Student: What surface does this antibody Fv cover on its target, the major sperm protein of Strongyloidea?

Tutor: It covers a patch of strands and adjoining loops, where hydrophobic side chains lie beside glutamates and a lysine. Every structure and binding outcome we discuss is computed, with no measured affinity behind it.

Student: Here is the target: MEYVMRTARSSRGISRDREPGCTCCCHLKSAVTISPRSAHFKKEGGLSTHNIMNISKIRLAIKITCSDNTLYRVTPVYAIVEPEEVIVLNIGRIEGEAKKDRLGILMIDYSGTGNAKEAFKRTDLRPVTINIPLIVKEN

And here is the starting Fv: VH: QVQLVQSGAEVKKPGSSVKVSCKASGGTLSFSYVSWVRQAPGQGLEWMGRIFVDAGVTNYAQKFQGRVTITADKSTSTAYMELSSLRSEDTAVYYCARKLLKTANTTHERFYWGQGTLVTVSS VL: DIQMTQSPSSVSASVGDRVTITCRASQGISKYLAWYQQTPGKAPKLLIYAASKLQSGVPSRFSGSGSGTDFTLTISSLQPEDFATYYCQQDYQDTYTFGPGTKVDIK

The predicted pose of the binder on its target:
Amino acid sequence: MEYVMRTARSSRGISRDREPGCTCCCHLKSAVTISPRSAHFKKEGGLSTHNIMNISKIRLAIKITCSDNTLYRVTPVYAIVEPEEVIVLNIGRIEGEAKKDRLGILMIDYSGTGNAKEAFKRTDLRPVTINIPLIVKEN
Amino acid sequence: QVQLVQSGAEVKKPGSSVKVSCKASGGTLSFSYVSWVRQAPGQGLEWMGRIFVDAGVTNYAQKFQGRVTITADKSTSTAYMELSSLRSEDTAVYYCARKLLKTANTTHERFYWGQGTLVTVSS
Amino acid sequence: DIQMTQSPSSVSASVGDRVTITCRASQGISKYLAWYQQTPGKAPKLLIYAASKLQSGVPSRFSGSGSGTDFTLTISSLQPEDFATYYCQQDYQDTYTFGPGTKVDIK
């Protein structure tokens, strides 16, 4: 649907269009580079550290979601990522049985003065999501 | 403290290629763009292109599209610029310039320039 | 690619003078404009980024203003070491562009 392409004001009809990517998928997904793209843990738990790099001129508000909020802790849960800014995402896992999970990085184009938590309080949001696999190694 | 150290001066014949290196001494090229800028004798600065090192994504000025290739080797912290089909008007000093992404407490120098590399193209 | 122009192409001024250099972009670039200083034989030095933000270590006599398409670099009281060529640069798009330069001669 057109909405996914326009939810973060990327190519939105509010008159000030941002050219979508060449595929009209989600130009917000191309606005960031995330490294590493997957998180690896032992059953005993551990910590995984990721860089979220905003390589665009779009001011981003992000929110982190997880498929299992009892096994995983993340810092930060909300953040503003300014144009050409990098932030660190830390993912911690407590001890538990091996299973696959995912972390969602929800992103919106945000030009307001509030923090990221305020940005995500609106009910009309349709964020663009990048998923990070949370993988548990057997050793 | 990071320095950008470029390879030495070169003399080239028309029609050949040149590859100039730019090494980050005492650090890494991660989290940064590296641009290449040239300056012909007595002339202004001319931006050629850039690479975002972490993703290997490049962008080139229209004038150099098809003749310039910019690369980076993260393991050696070195960026490269190769210019092909050289002509006498490509005689210039070639600079690499680095722009780091900002962090939450960005109070450090984010912009660095190499010392320049003279490339002379003569028959 | 976005075209950049500068005015004047050169200026002669005395120590203590106020010098103003202008830069114009062929399209809107918001505040994504930098000013560089270059003395002969040396690499360029960043003075101003984001149109008006002073780079660390740059004397406060340098200031920048403007947004959109029209930008200004001001030297409030010219010093002997300010003899140089000054370039604006847009870093709005994925392809950057320098202006042609303004030479400032001390007289």
């Amino acid at each position: 649907m057109e909405y996914v392409m326009r939810t973060a004001r990327s190519s939105r009809g509010i008159s000030r269009d941002r050219e979508p990517g060449c595929t009209c998928c989600c130009h917000l997904k191309s606005a960031v580079t995330i490294s590493p793209r997957s998180a690896h843990f032992k059953k005993e738990g551990g910590l995984s550290t990721h860089n979220i790099m905003n390589i665009s001129k779009i001011r981003l508000a992000i929110k982190i979601t997880c498929s299992d909020n009892t096994l995983y802790r993340v810092t930060p849960v909300y953040a503003i990522v300014e144009p050409e800014e990098v932030i660190v995402l830390n993912i911690g896992r407590i001890e538990g049985e091996a299973k696959k999970d995912r972390l969602g990085i929800l992103m919106i184009d945000y030009s307001g003065t509030g923090n990221a938590k305020e940005a995500f309080k609106r009910t009309d949001l349709r964020p663009v999501t990048i998923n990070i696999p949370l993988i548990v190694k057997e050793n | 403290q990071v320095q950008l150290v470029q390879s030495g001066a070169e003399v080239k014949k028309p029609g050949s290629s040149v590859k100039v290196s730019c090494k980050a001494s005492g650090g890494t090229l991660s989290f940064s763009y590296v641009s290449w800028v040239r300056q012909a004798p007595g002339q202004g600065l001319e931006w050629m292109g850039r690479i975002f090192v972490d993703a290997g994504v490049t962008n080139y000025a229209q004038k150099f599209q098809g003749r310039v290739t910019i690369t980076a080797d993260k393991s050696t912290s070195t960026a490269y610029m190769e210019l092909s089909s050289l002509r006498s008007e490509d005689t210039a000093v070639y600079y690499c310039a680095r722009k780091l992404l900002k962090t939450a407490n960005t109070t450090h120098e984010r912009f660095y320039w190499g010392q320049g590399t003279l490339v002379t193209v003569s028959s | 690619d976005i075209q950049m122009t500068q005015s004047p192409s050169s200026v002669s001024a005395s120590v203590g003078d106020r010098v103003t250099i202008t830069c114009r972009a062929s399209q809107g670039i918001s505040k994504y404009l930098a000013w560089y200083q270059q003395t002969p034989g040396k690499a360029p030095k960043l003075l101003i980024y984001a149109a008006s933000k002073l780079q660390s270590g740059v004397p406060s006599r340098f200031s920048g203003s403007g947004s959109g398409t029209d930008f200004t670099l001001t030297i409030s009281s010219l010093q002997p070491e300010d003899f140089a060529t000054y370039y604006c640069q847009q870093d709005y798009q994925d392809t950057y562009t320098f202006g042609p330069g303004t030479k400032v001669d001390i007289k």

I'll call the heavy chain HC and the light chain LC, numbering each sequentially. Which residues form the site?

Tutor: On the target, Thr33, Asn51, Met53, Asn54, Glu84, Glu85 and Val86 lie in strands, and Ile55, Lys57, Glu82 and Pro83 in loops. Residues without an HC or LC label are always the target's. Each design is compared with the parent, meaning the best one so far.

Student: What does LC Y32W, in CDR-L1, do?

Tutor: It is predicted to strengthen binding. The tyrosine rests against Lys57, while tryptophan keeps that contact and also reaches Pro83. The backbone of LC Tyr92 gains a hydrogen bond to Lys57 as well. The broader ring probably helps by covering both the lysine's hydrocarbon stem and the proline ring. This design becomes the parent.

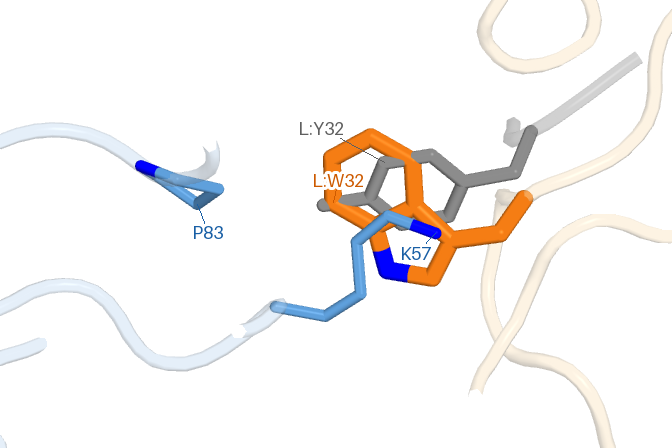
LC Y32W is shown with Lys57 and Pro83, with the old side chain in gray, the new one in orange and target residues in blue. Here and below, any dashes link polar atoms that lie close in one sampled model; a bond that most other predictions lack is treated as absent in the text.

Student: How about LC Y92L, in CDR-L3?

Tutor: That design is a poorer predicted binder. Leucine lies against Lys57, but the backbone hydrogen bond to that residue is gone. Leucine has the same backbone groups as tyrosine, so any effect on the bond is presumably indirect, perhaps through how the loop sits. The parent keeps its tyrosine.

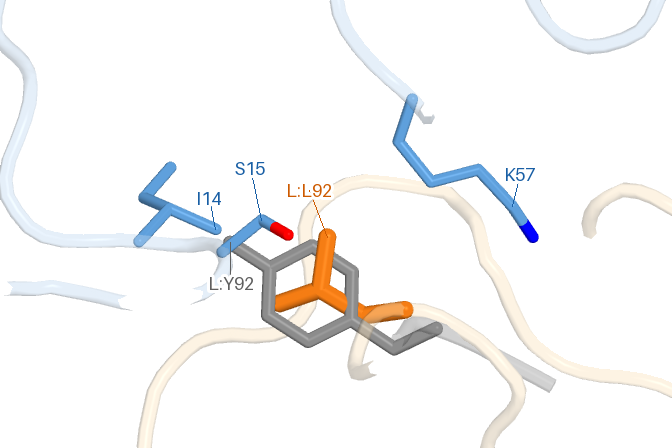
LC Y92L is shown with the target's Ile14, Ser15 and Lys57.

Student: And HC A104P, in CDR-H3?

Tutor: Predicted binding is essentially unchanged. Alanine only grazes Glu85, and proline instead brushes Val86 and Val88, while HC Lys102 loses its contact with Glu85. Proline restricts the backbone, but this spot at the rim seems to tolerate it. The mutation is not carried forward.

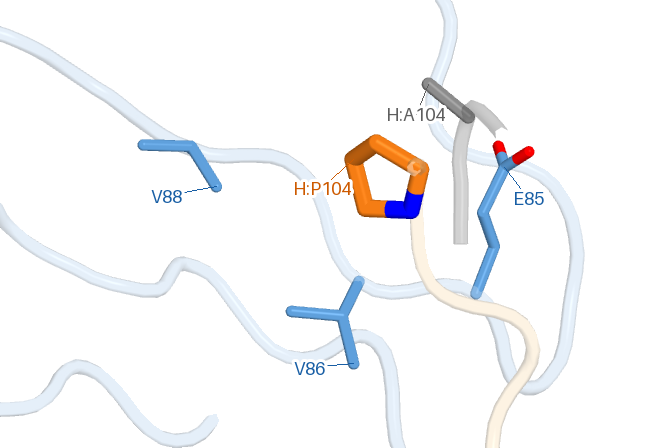
HC A104P is shown with the target's Glu85, Val86 and Val88.

Student: What comes of HC V57I, in CDR-H2?

Tutor: A predicted gain. Valine has no consistent contact with the target, whereas isoleucine, one carbon larger, just reaches Thr33 and Ile55. It may extend the nonpolar cover that HC Phe52 gives those residues, though such light contacts are only a partial explanation. The new parent carries both LC Trp32 and HC Ile57.

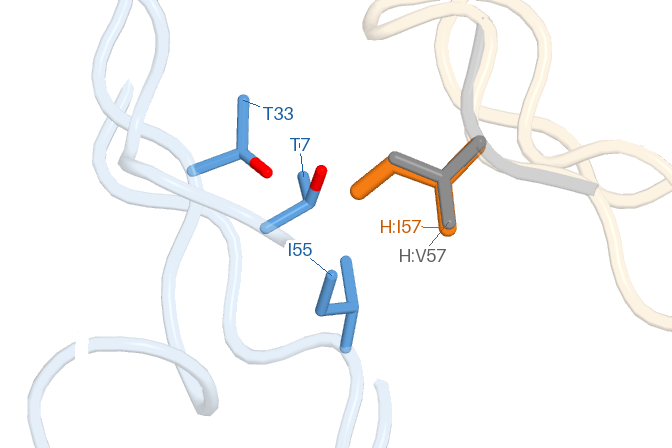
HC V57I is shown with the target's Thr7, Thr33 and Ile55, the old binder overlaid on the new pose.

Student: Back in CDR-H3, what happens with HC K99G?

Tutor: Predicted binding is sharply reduced. In the parent, this lysine lies against Glu84 and forms a salt bridge with it, despite the like charge of Lys57 nearby. With glycine, the binder cannot be placed reliably, so there are no new contacts to describe. Losing the salt bridge is a likely cause, but glycine also removes bulk and may loosen the loop. The lysine stays.

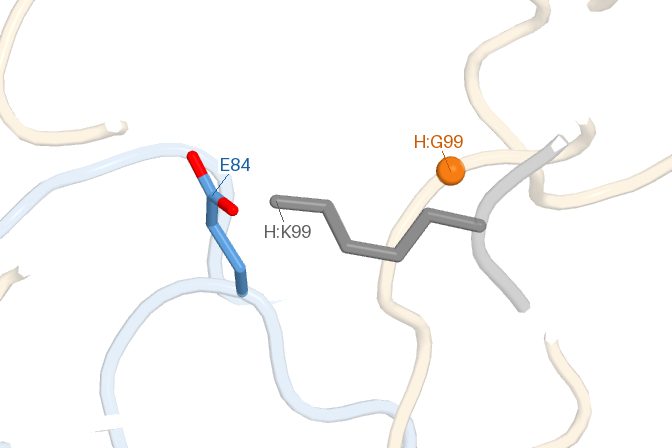
HC K99G is shown with the target's Glu84.

Student: How does HC L101Y fare, in the same loop?

Tutor: It is predicted to weaken binding. Leucine nestles among Met53, Glu84 and Val86. Tyrosine touches those and adds Ile55 and Glu85, but the binder shifts. HC Tyr33 loses its contact with Ile55, including a hydrogen bond to that residue's backbone, and HC Phe52 comes away from Thr33. The ring is probably too large for this spot and gains contacts at its neighbours' expense, so the parent keeps leucine.

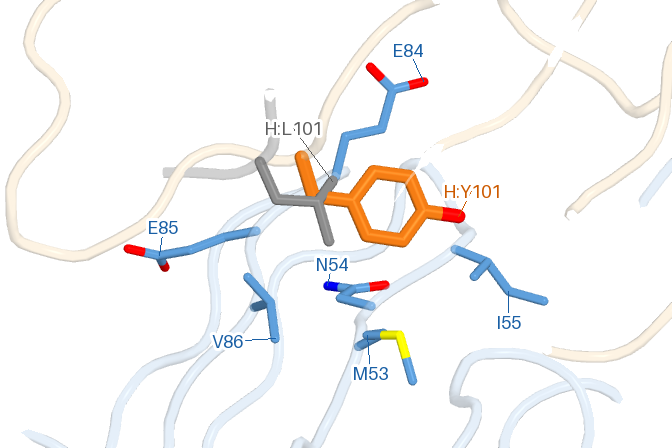
HC L101Y is shown with the target's Met53, Asn54, Ile55, Glu84, Glu85 and Val86.

Student: What about LC Y92L on the present parent, with HC Ile57 in place?

Tutor: Again a predicted loss, and the tyrosine stays. This time tyrosine and leucine alike only skim Lys57, so the contacts don't explain the difference. The backbone hydrogen bond is missing even in this parent, which means its loss cannot be the general reason that leucine fares worse.

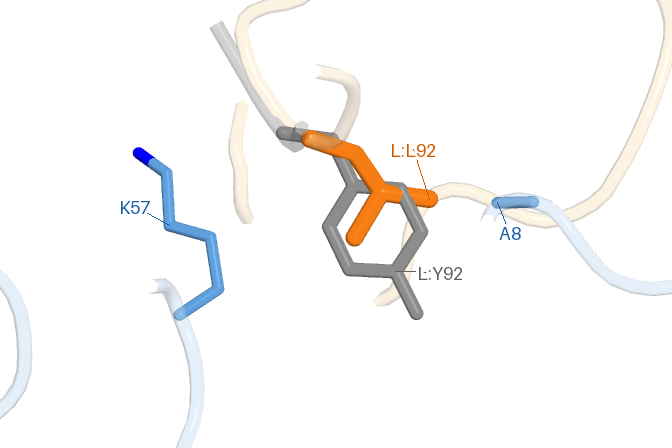
LC Y92L is shown with the target's Ala8 and Lys57, the old binder overlaid on the new pose.

Student: What is the effect of HC K102D, in CDR-H3?

Tutor: The design is a much poorer predicted binder. The lysine's backbone hydrogen-bonds to the backbones of Glu84 and Val86, much as neighbouring strands pair, and the residue also leans on Glu85. Aspartate keeps the backbone bonds, but the Glu85 contact disappears and the pose moves. A short, negative side chain is probably unwelcome beside Glu82, Glu84 and Glu85. It is not kept.

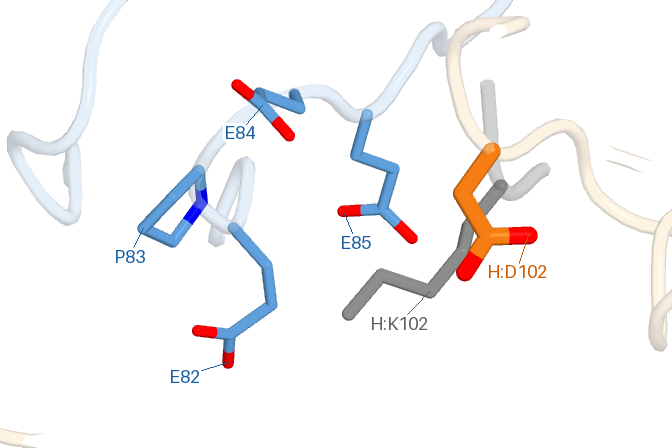
HC K102D is shown with the target's Glu82, Pro83, Glu84 and Glu85.

Student: And HC Y33F, in CDR-H1?

Tutor: Predicted binding is improved. Tyrosine sits against Ile55 and Glu84 and hydrogen-bonds to the backbone of Ile55. Phenylalanine, lacking the hydroxyl, gives up the bond but keeps the other contacts. The ring therefore seems to be what matters. A hydroxyl must shed water to enter an interface, and its bond here may not repay that cost. HC Phe33 joins the parent.

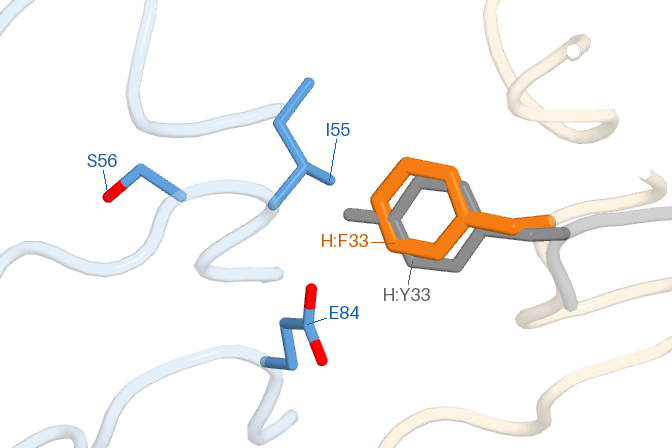
HC Y33F is shown with the target's Ile55, Ser56 and Glu84.

Student: With HC Phe33 present, what does HC K102D do?

Tutor: It is still predicted to weaken binding, though less drastically. In this parent the lysine also hydrogen-bonds to the backbone of Pro83. Aspartate loses that bond and the Glu85 contact, while the backbone pairing with Glu84 and Val86 survives another shift in pose. LC Tyr92 regains its backbone bond to Lys57, and HC Glu109 moves away from the like charge of Glu84, but these evidently don't compensate. Both results suggest that the side chain matters even where the backbone does the pairing, and the lysine remains.

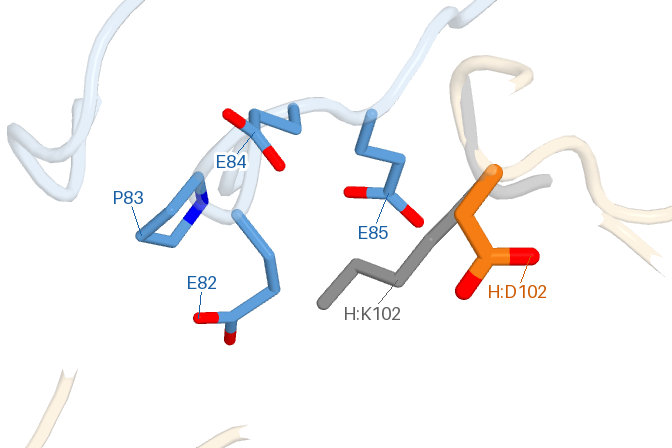
HC K102D is shown on the HC Phe33 parent with the target's Glu82, Pro83, Glu84 and Glu85.

Student: How does HC A104N compare with the parent?

Tutor: Predicted binding is about the same. Asparagine, like alanine, makes only glancing contact with Glu85, and its amide finds no hydrogen bond to the target. Together with the proline result, this suggests the position has little say in the interface. Alanine stays.

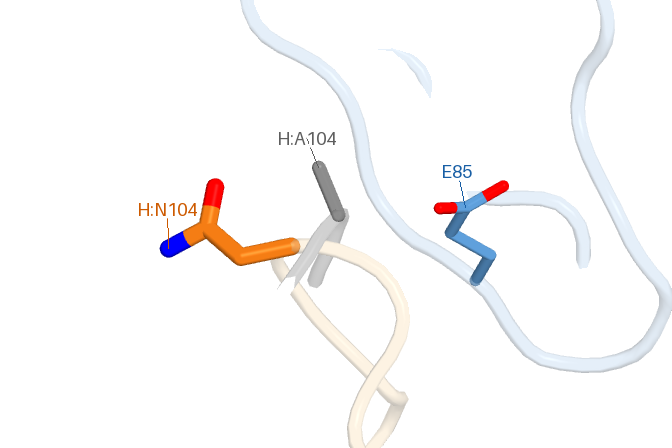
HC A104N is shown with the target's Glu85.

Student: What about LC Q27Y, in CDR-L1?

Tutor: There is no appreciable change in predicted binding. Neither glutamine nor tyrosine makes lasting contact with the target, so the ring presumably has nothing to work with. Elsewhere, HC Lys99 settles against Glu84 and HC Glu109 is no longer close to that glutamate, without a net benefit. The parent stands.

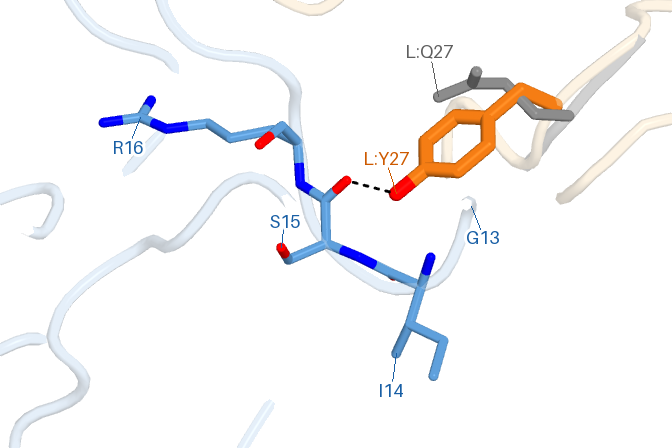
LC Q27Y is shown with the target's Gly13, Ile14, Ser15 and Arg16, the old binder overlaid on the new pose.

Student: And HC F52L, in CDR-H2?

Tutor: That brings a predicted loss. Phenylalanine spans Thr33, Met53 and Ile55, whereas leucine reaches only Ile55. Being hydrophobic is apparently not enough, as this stretch seems to need the width of a ring. Phenylalanine is retained.

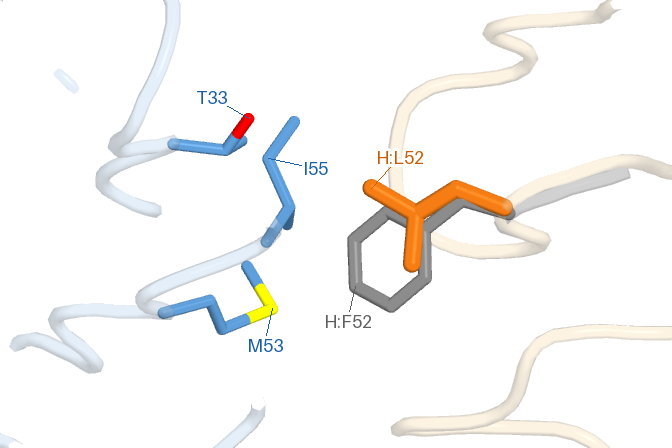
HC F52L is shown with the target's Thr33, Met53 and Ile55.

Student: What does HC K99Q do?

Tutor: It makes a poorer predicted binder. Glutamine replaces the salt bridge to Glu84 with a neutral hydrogen bond, and HC Phe33 loses touch with Glu84. The like-charge pairings of HC Lys99 with Lys57 and HC Glu109 with Glu84 both go, yet that relief is not enough. Glycine and glutamine each remove the positive charge, so I infer that it is valuable here. Glutamine's length and hydrogen bond may be why its loss is the milder one. The parent keeps lysine.

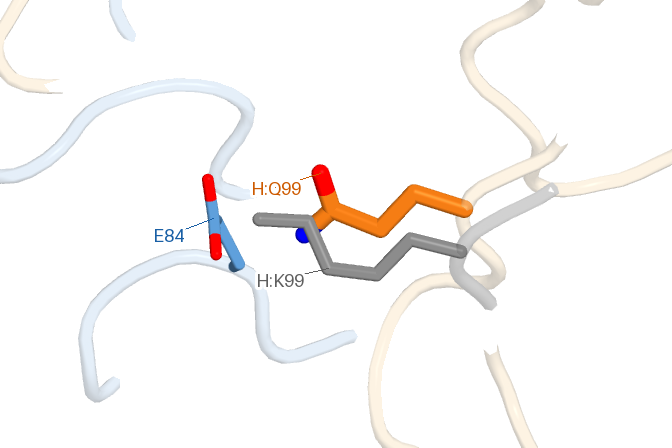
HC K99Q is shown with the target's Glu84.

Student: How does LC G28W, in CDR-L1, turn out?

Tutor: Predicted binding holds roughly level. Glycine has no regular contact, while tryptophan reaches Pro20, outside the main site. HC Lys99 gains contact with Glu84, HC Thr103 gains contact with Val86, and HC Glu109 leaves the vicinity of Glu84. The contacts don't reveal why all this brings no advantage. The mutation is not carried forward.

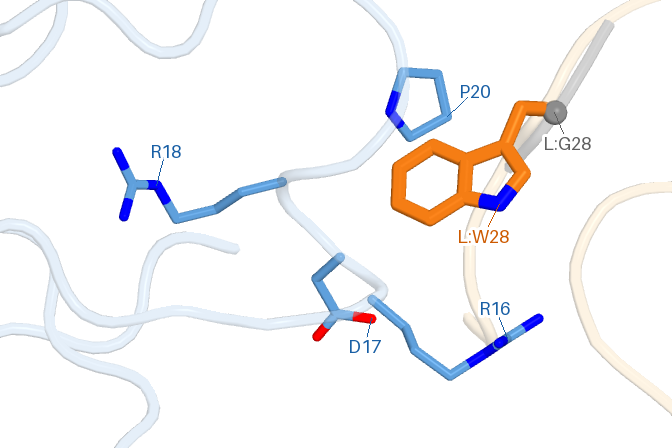
LC G28W is shown with the target's Arg16, Asp17, Arg18 and Pro20, the old binder overlaid on the new pose.

Student: Which design is best overall?

Tutor: The one combining LC Y32W, HC V57I and HC Y33F. It is a far better predicted binder than the starting Fv, and its interface is modelled with confidence.

Its sequence is: VH: QVQLVQSGAEVKKPGSSVKVSCKASGGTLSFSFVSWVRQAPGQGLEWMGRIFVDAGITNYAQKFQGRVTITADKSTSTAYMELSSLRSEDTAVYYCARKLLKTANTTHERFYWGQGTLVTVSS VL: DIQMTQSPSSVSASVGDRVTITCRASQGISKWLAWYQQTPGKAPKLLIYAASKLQSGVPSRFSGSGSGTDFTLTISSLQPEDFATYYCQQDYQDTYTFGPGTKVDIK

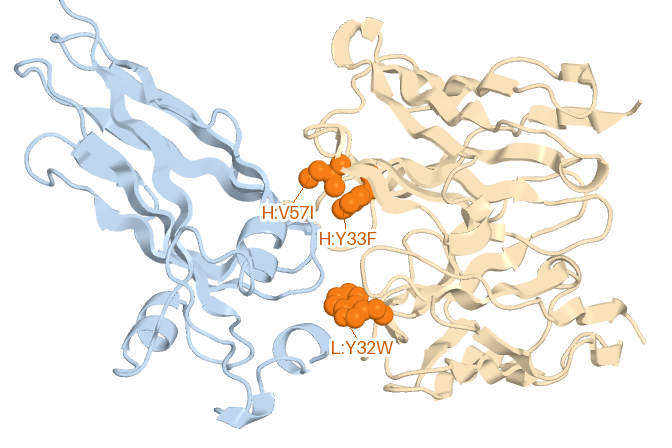
The final complex is shown with the target in pale blue, the binder in pale orange and the side chains that differ from the start as orange spheres.

Student: So what does this target want from a binder?

Tutor: The predictions favor well-fitted nonpolar side chains around Met53 and Ile55: phenylalanine at HC 33 and HC 52, leucine at HC 101 and isoleucine at HC 57 on the edge. HC Phe31 covers Asn51, Met53 and Val86, and HC Asp54 meets Met53, though neither is varied here.

Along the acidic strand they favor lysines, at HC 99 for the salt bridge to Glu84 and at HC 102, where the backbone pairs with Glu84 and Val86. Around Lys57 they favor tryptophan at LC 32, which also reaches Pro83, and tyrosine over leucine at LC 92. LC Asp91, also unvaried, holds Lys57 through a backbone hydrogen bond and a salt bridge in the final model.

They argue against removing the charge at HC 99, reversing it at HC 102, crowding HC 101 with tyrosine or shrinking HC 52 to leucine. The mutations at HC 104, LC 27 and LC 28 make little predicted difference. Fit and charge in the central patch appear to matter more than extra contacts around it.